# Mutating a minibinder against a Streptomyces NUDIX hydrolase

The target, a NUDIX hydrolase from Streptomyces: MHTTHVLPSAVDRRVYLLLLDDENRLMLCGGCCNGWTVPQVLLEPGVDFQEGAVRHLARRFRIENPRFGSVYGIHETSESDCWERGHHTVSRILIVRINAQEAASFRWMSGSHTMWGINQLTSRHQEISPEGVALLVSGYVEGWLPDGPVSFR

The starting binder, 63 residues long: MKEETKKEIKELLEGLKNNSGVYFKSYEQFKILDDIMKKVIAKGPKTKEEQFELALEELEKKQ

Predicted starting complex, target first:
């Protein structure tokens, strides 16, 4: 007896971390193709978004008591893979306030990184992935975004 | 500006007033709203209701 298999859909859960210093500058990491991105972590099954963020901040950035902003991004993409399977990503985009001591640790990191203020974020927003980072940071810092979720769709 | 776009921006402003979350359809909406809110914020500290009324005034000026 021969059975036909249908490959299961993959569901990724991801957290993006917006590390925002006391001068309202955002930490950006070098991406491919002349772009910039933000720190991110792909979550293991069963780990919720905030738990995963706390673990990653402690392990990667030595941030033990993260100060999360009251505004956060939510994003869901669904991409069909016409060859093998559908791919589905659910994301949270979390704002983390960092102090000068925490920010100083970035100079020990290898790889490209930079700190952009609101004006750079706004004027060059198309160079930043994921889409909507500049909006989220700008509205958060200027105080016109309400507490809670911001959707980028 | 088109009436449909103006209506969509009014809906976003109402969400801001009611503290109910913000759901953008495009980055064009972001740019329009950011321009409006920058002008409102430049007028000094405001309550949410005052911000909403001033933002509506700025939106109605746009053609």
């Amino acid at each position: 007896m021969h059975t036909t298999h249908v490959l299961p859909s993959a569901v990724d859960r991801r957290v993006y971390l917006l590390l925002l210093d006391d001068e309202n500058r955002l930490m950006l990491c070098g991406g491919c193709c002349n772009g910039w991105t933000v720190p991110q972590v792909l979550l293991e099954p069963g780990v919720d978004f905030q738990e995963g963020a706390v673990r990653h901040l402690a392990r990667r950035f030595r941030i033990e008591n993260p100060r999360f902003g009251s505004v956060y991004g939510i994003h869901e993409t669904s991409e069909s893979d016409c060859w093998e399977r559908g791919h589905h990503t659910v994301s949270r985009i979390l704002i983390v306030r960092i102090n000068a001591q925490e920010a100083a640790s970035f100079r020990w990191m290898s790889g490209s990184h930079t700190m952009w203020g609101i004006n750079q974020l706004t004027s060059r927003h198309q160079e930043i992935s994921p889409e909507g980072v500049a909006l989220l940071v700008s509205g958060y810092v200027e105080g016109w975004l309400p507490d809670g979720p911001v959707s980028f769709r | 500006m088109k009436e449909e776009t103006k209506k969509e921006i009014k809906e976003l402003l109402e969400g801001l007033k009611n503290n109910s979350g913000v759901y953008f359809k495009s980055y064009e909406q972001f740019k329009i709203l950011d321009d409006i809110m920058k002008k409102v914020i430049a007028k000094g500290p405001k309550t949410k209701e005052e911000q909403f009324e001033l933002a509506l005034e700025e939106l109605e000026k746009k053609q």

The site lay near the end of the target chain, where a helix carrying Leu135 and Glu142 leads through a loop containing Trp144 and Pro146 into a strand running from Pro149 to Phe152. The binder laid a short strand, Val22 to Phe24, alongside that strand, and its first two helices supplied nonpolar side chains around the target's Leu135, Trp144 and Pro146.

Every structure and binding outcome here was computed, and nothing was measured. Each mutant was compared with the parent sequence, meaning the best design up to that point.

## 1. Y23I

The predicted effect of Y23I was that binding got weaker. Tyr23, in the binder's strand, packed against the target's Ser151, and isoleucine did the same. Isoleucine generally suits strands, so the contacts did not explain the loss, although the broad tyrosine ring may have covered this surface better. The parent sequence was kept.

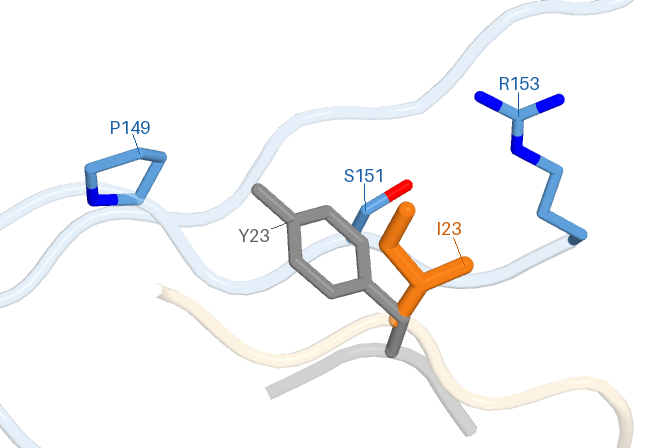
Y23I beside the target's Pro149, Ser151 and Arg153, with the old side chain gray, the new one orange and target residues blue. In every panel, a dashed line is a polar contact in that particular model; the text goes by what most predictions agree on, which may be fewer bonds.

## 2. L16Y

As far as modelled binding went, L16Y was detrimental. Leu16, in the binder's first helix, rested on the target's Trp144 and Pro146. With tyrosine there, the binder could not be placed reliably. A longer, rigid ring with a polar tip probably fitted this nonpolar spot poorly, and Leu16 stayed.

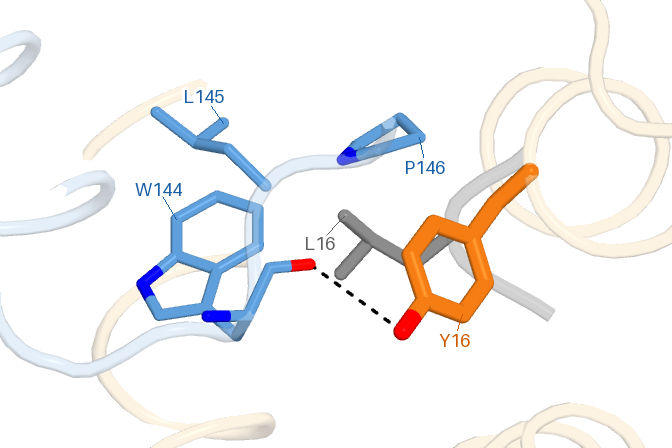
L16Y near the target's Trp144, Leu145 and Pro146.

## 3. F24Y

When F24Y went into the binder, predicted affinity fell. Phe24 had paired its backbone with the target's Ser151 and Arg153 while its ring lay against Leu135, Trp144 and Val150. The mutant had no dependable binding position. Tyrosine adds only a hydroxyl, but among greasy neighbors that group may have lacked room or a hydrogen-bond partner. The mutation was dropped.

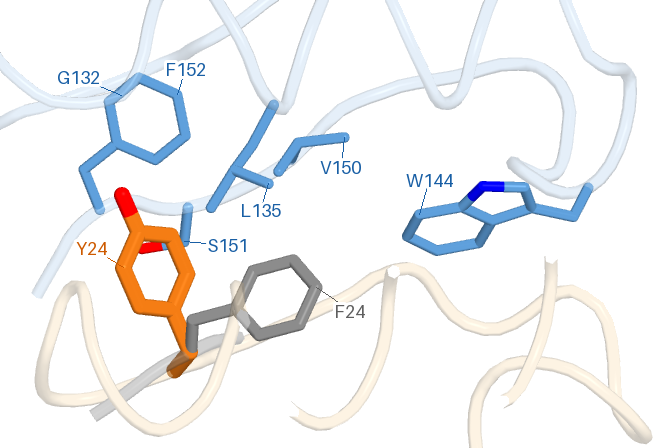
F24Y among the target's Leu135, Trp144, Val150 and Phe152.

## 4. F24M

The expected result of F24M was weaker binding. Methionine kept this strand position nonpolar, yet the model no longer settled on an arrangement in which to assess the old contacts with the target's Leu135, Trp144 and Val150. Hydrophobicity alone was apparently insufficient, perhaps because a flexible, unbranched chain had the wrong shape. The parent sequence stood.

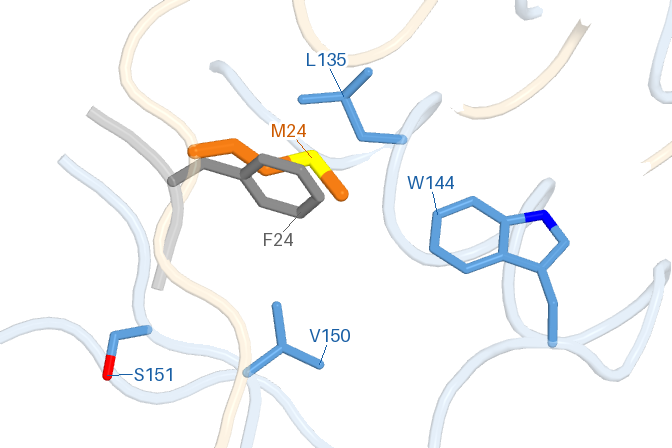
F24M beside the target's Leu135, Trp144, Val150 and Ser151.

## 5. Y23Q, F24E and M37W

Together, Y23Q, F24E and M37W were detrimental to predicted binding. They replaced the binder's tyrosine on the target's Ser151, its phenylalanine in the nonpolar patch and its second-helix methionine on Trp144. No convincing complex emerged. Putting a charge among nonpolar residues at position 24 was a plausible cause, but the three effects could not be separated, and none was retained.

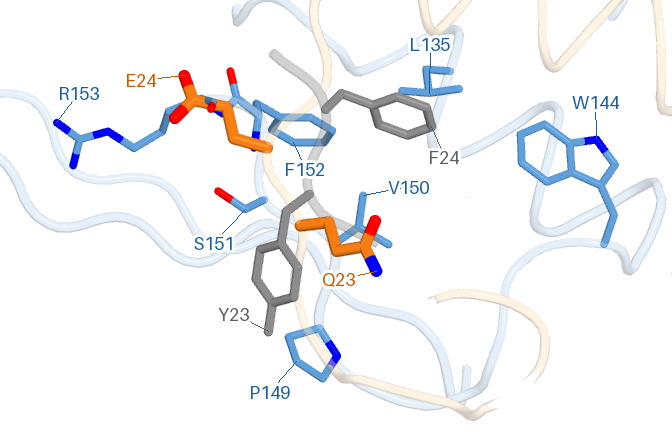
F24E and Y23Q laid onto the earlier design's pose, near the target's Leu135, Trp144, Val150 and Ser151.

## 6. N19F, Y27H and K38L

With N19F, Y27H and K38L in the binder, computed affinity fell sharply, and its placement became uncertain. Asn19, in a binder loop, had hydrogen-bonded to the backbone of the target's Asp147, which a phenylalanine side chain cannot do. In the second helix, Tyr27 had no consistent contact and Lys38 only grazed the target's Glu142. These modest contacts did not account for so large a loss. All three mutations were discarded.

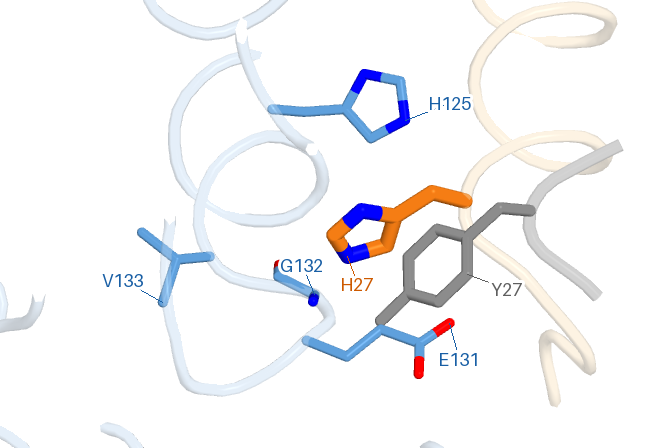
Y27H near the target's His125, Glu131, Gly132 and Val133.

## 7. N19V, D34E and K48M

The modelled effect of N19V, D34E and K48M was that binding got weaker, with no trustworthy pose. Valine could not make the binder's side-chain hydrogen bond to the target's Asp147. Asp34, in the second helix, already sat near the like charge of the target's Glu142, and glutamate kept that charge on a longer arm. Lys48, in the third helix, had made no steady contact. No single culprit could be identified, and the parent sequence remained.

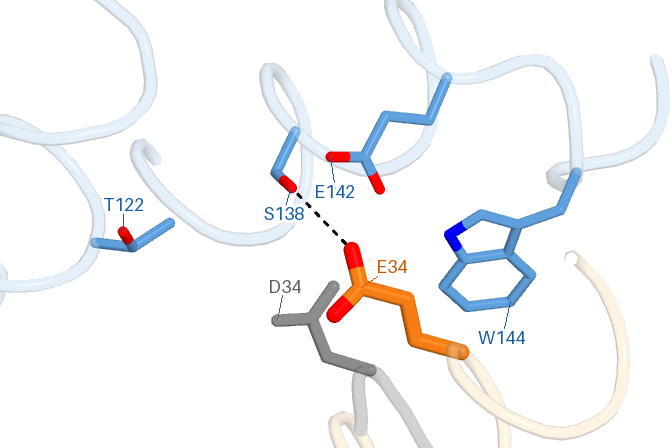
D34E near the target's Thr122, Ser138, Glu142 and Trp144.

## 8. F30Y, D34V and K62L

For predicted binding, the combination of F30Y, D34V and K62L was unfavorable, and the docking was unreliable. The binder's Phe30, in the second helix, had packed on the target's Leu135, where an added hydroxyl may have been unwelcome. Valine removed the negative charge near the target's Glu142, but any benefit was hidden. Lys62, in the binder's tail, had no regular target contact. The set was rejected.

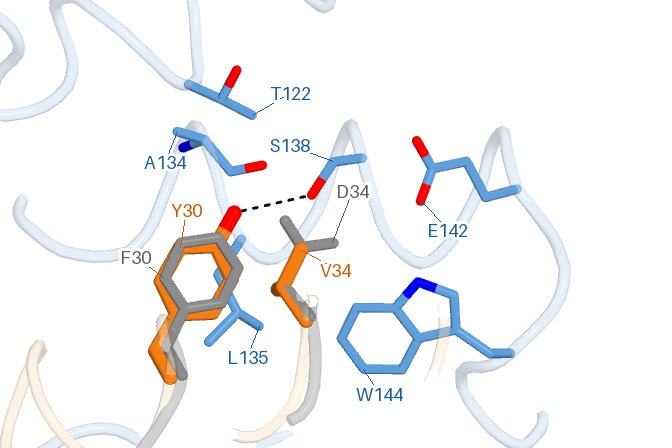
F30Y and D34V near the target's Leu135, Ser138, Glu142 and Trp144.

## 9. F24M, F30V and L33V

When F24M, F30V and L33V were introduced, predicted affinity dropped steeply and no clear binding mode survived. These binder positions had jointly covered the target's Leu135, Trp144 and Val150. The loss exceeded that from F24M alone, suggesting that the two small valines did further harm, perhaps by leaving gaps or destabilizing the second helix. The parent sequence was unchanged.

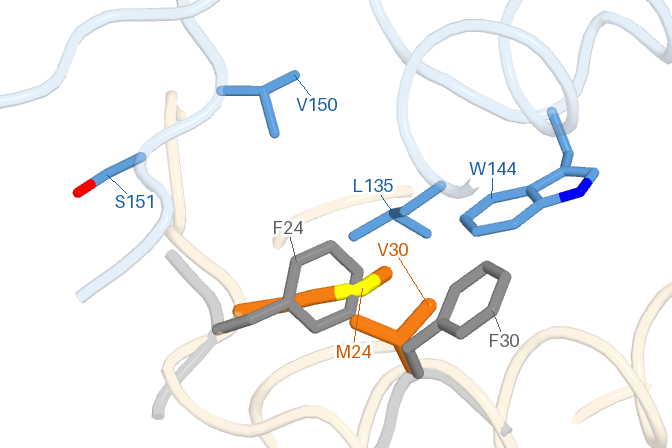
F24M and F30V laid onto the earlier design's pose, beside the target's Leu135, Trp144, Val150 and Ser151.

## 10. F24I, Y27I and F52Y

The computed effect of F24I, Y27I and F52Y was that binding got much stronger. The binder's Ile24 kept the backbone hydrogen bonds to the target's Ser151 and Arg153, but packed on Phe152 instead of Leu135, Trp144 and Val150. Ile27 reached the target's Glu131, where tyrosine had made no lasting contact. Position 52, in the third helix, had no steady contact before or after.

Elsewhere, the binder's Phe30 gained the target's Leu136 and Phe152, and Asp34 came against Leu135. A compact, branched residue at position 24 may have let the second helix seat more closely, although no mutation could be credited individually. All three passed into the new parent sequence.

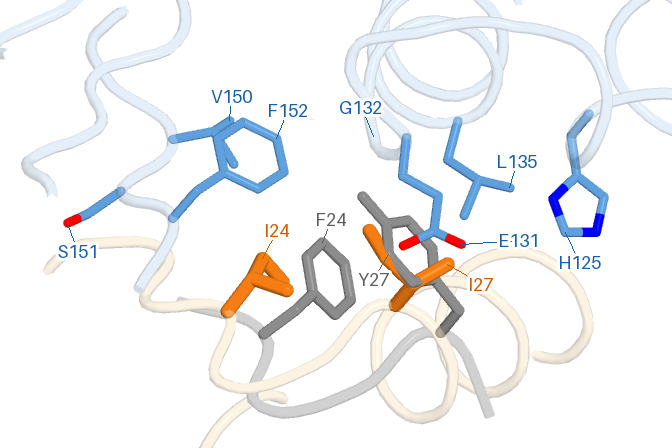
F24I and Y27I near the target's Glu131, Leu135, Val150, Ser151 and Phe152.

## 11. F30I

In terms of modelled binding, F30I was detrimental. The binder's Phe30 now touched the target's Leu135, Leu136, Trp144 and Phe152. With isoleucine, the binder adopted a different pose, and this residue lay on the target's Thr122 instead. The large nonpolar ring seemed to anchor the helix in that hydrophobic cluster, so it was kept.

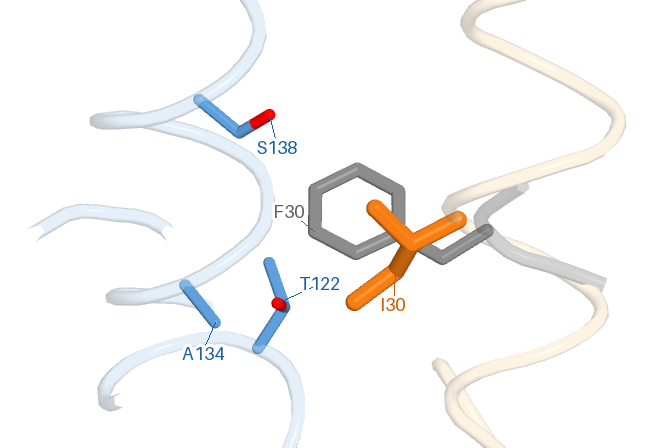
F30I near the target's Thr122, Ala134 and Ser138, with the old binder laid onto the new pose.

## 12. K25E

Once K25E was put into the binder, expected affinity fell a long way. Lys25, in the loop after the binder's strand, only brushed the target's Arg153. Glutamate might have attracted that arginine, but it too made only glancing contact. Meanwhile, the binder's Val22 lost the target's Leu145, and Ile24 lost Phe152. The strand's packing had apparently loosened, for reasons the contacts at position 25 did not reveal. Lys25 was retained.

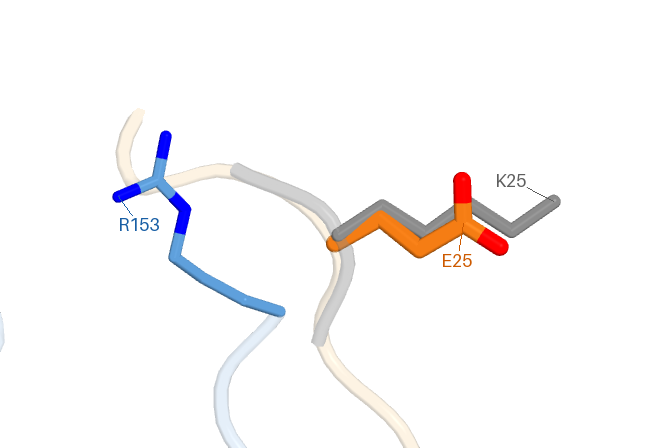
K25E beside the target's Arg153.

## 13. N19G

The predicted consequence of N19G was that binding got stronger. In this parent sequence, the binder's Asn19 no longer bonded to the target's Asp147 and merely skimmed Pro146. Glycine made no steady contact at all.

The gains came elsewhere: the binder's Ile24 met the target's Val150, Ile41 met Glu142, and Lys48 met Trp144. In exchange, Val22 left Leu145, and Asp34 gave up its packing and hydrogen bond with Trp144. Glycine permits backbone angles that other residues resist, so it may have eased the loop and let the interface resettle. This mutant became the parent sequence.

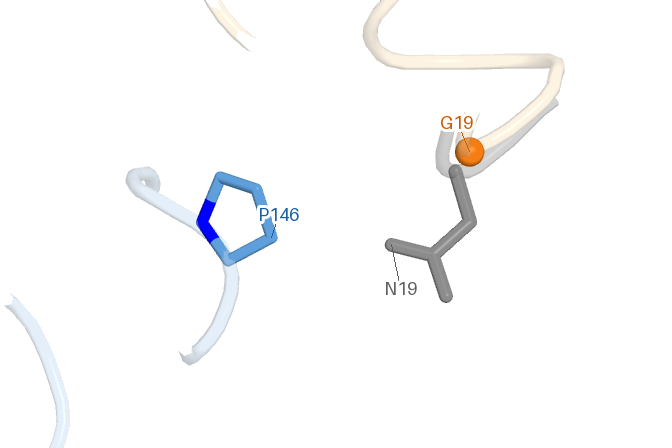
N19G near the target's Pro146.

## 14. D34A

As far as predicted binding was concerned, D34A was harmful. The binder's Asp34 packed on the target's Leu135 and hydrogen-bonded to Ser138, whereas alanine touched only Trp144. The binder's Lys38 also lost its bond to Ser138, Ile24 left Val150, and Ile41 left Glu142. Alanine was probably too small to maintain the fit against the target helix, and Asp34 stayed.

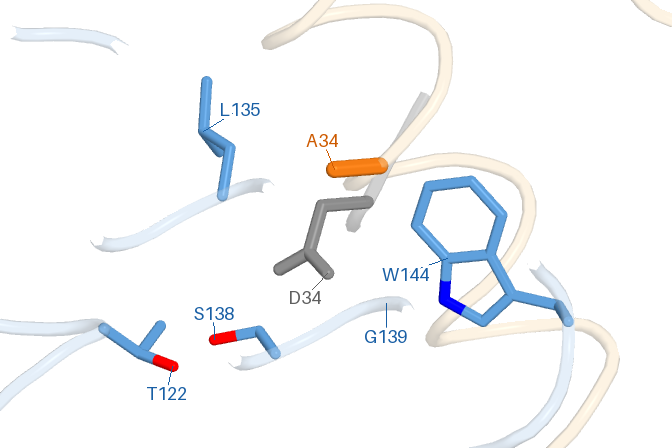
D34A near the target's Leu135, Ser138, Gly139 and Trp144.

## 15. V22Y, Y23T and K38L

When the binder received V22Y, Y23T and K38L, modelled affinity plunged and the complex became ill-defined. Val22 had nestled against the target's Pro146 and Val150 while pairing with the backbone of Ser151, a spot tyrosine may have crowded. Threonine removed the ring lying on Ser151. Lys38 had packed on the target's Thr122, hydrogen-bonded to Ser138 and formed a salt bridge with Glu142, and leucine could supply neither polar interaction. Any of these changes could have contributed, and none was carried forward.

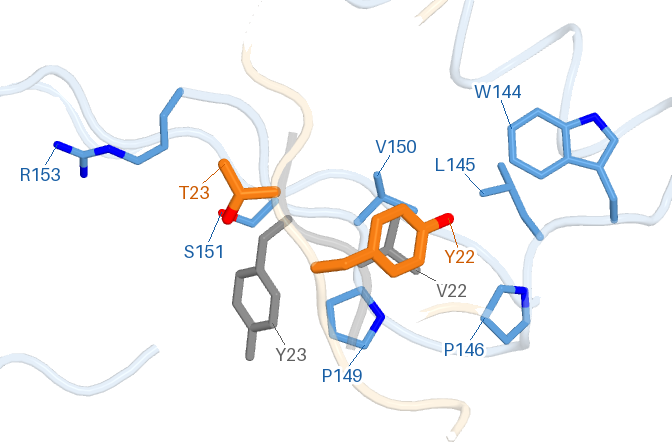
V22Y and Y23T near the target's Pro146, Pro149, Val150 and Ser151.

## 16. D34T, K38R and Q63N

The expected effect of D34T, K38R and Q63N was that binding got neither stronger nor weaker. The binder's Thr34 packed on the target's Leu135 and Trp144 but lacked the hydrogen bond to Ser138. Arg38 preserved the salt bridge with Glu142 and hydrogen-bonded to Asn119 and Thr122 instead of Ser138. Position 63, at the binder's end, made no steady contact either way.

The binder also lost packing between Ile24 and the target's Val150, Phe30 and Trp144, and Ile41 and Glu142. Gains and losses apparently cancelled, so the parent sequence was kept.

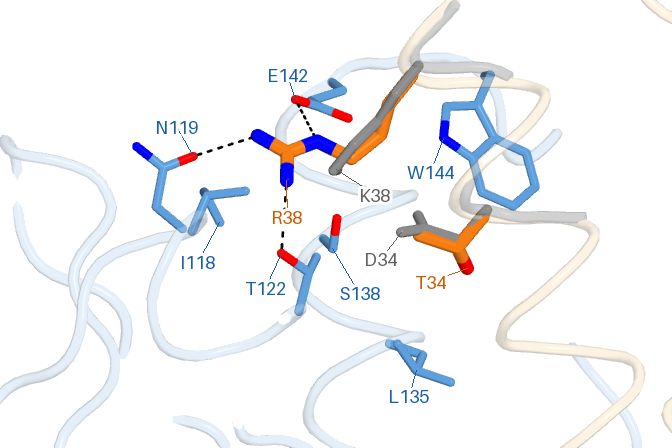
K38R and D34T near the target's Asn119, Thr122, Leu135, Ser138, Glu142 and Trp144.

## The final design and what the target wants

The best design came from mutant 13 and carried N19G, F24I, Y27I and F52Y: MKEETKKEIKELLEGLKNGSGVYIKSIEQFKILDDIMKKVIAKGPKTKEEQYELALEELEKKQ

It was predicted to bind far better than the starting binder, with a confidently modelled interface. In that model, the binder's Tyr52 hydrogen-bonded to the backbone of the target's Trp144, and Lys31 packed on His125 and Leu135.

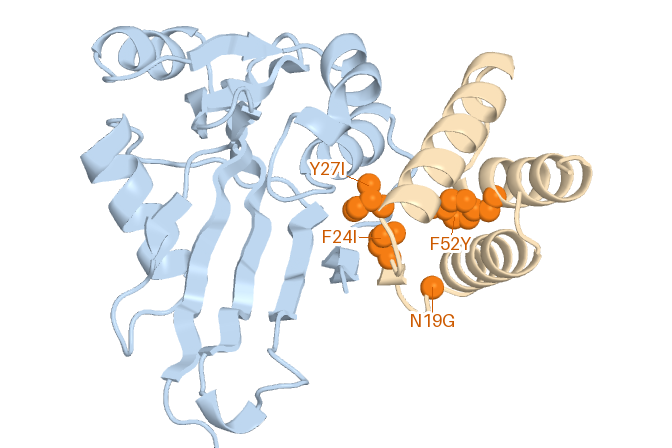
The whole final complex, with the target pale blue, the binder pale orange and side chains that differ from the start shown as orange spheres.

The predictions favored a binder strand paired with the target's Ser151 and Arg153, carrying valine at 22, tyrosine at 23 and isoleucine at 24. The last of these arrived together with Ile27 and Tyr52, so its own share remained uncertain. They also favored nonpolar cover for the target's hydrophobic patch, with Phe30 in the cluster around Leu135 and Phe152, and Leu16, Leu33, Met37 and Ile41 around Trp144.

At the polar edge, the models favored aspartate at binder position 34, facing the target's Ser138, and a positive side chain at 38, facing Glu142. Threonine and arginine there were tolerated together. In the binder's loops, glycine at 19 and lysine at 25 were preferred despite little direct contact. The predictions argued against tyrosine at 16 or 24, methionine at 24, a smaller side chain in place of the ring at 23 or 30, alanine at 34 and a negative charge at 25.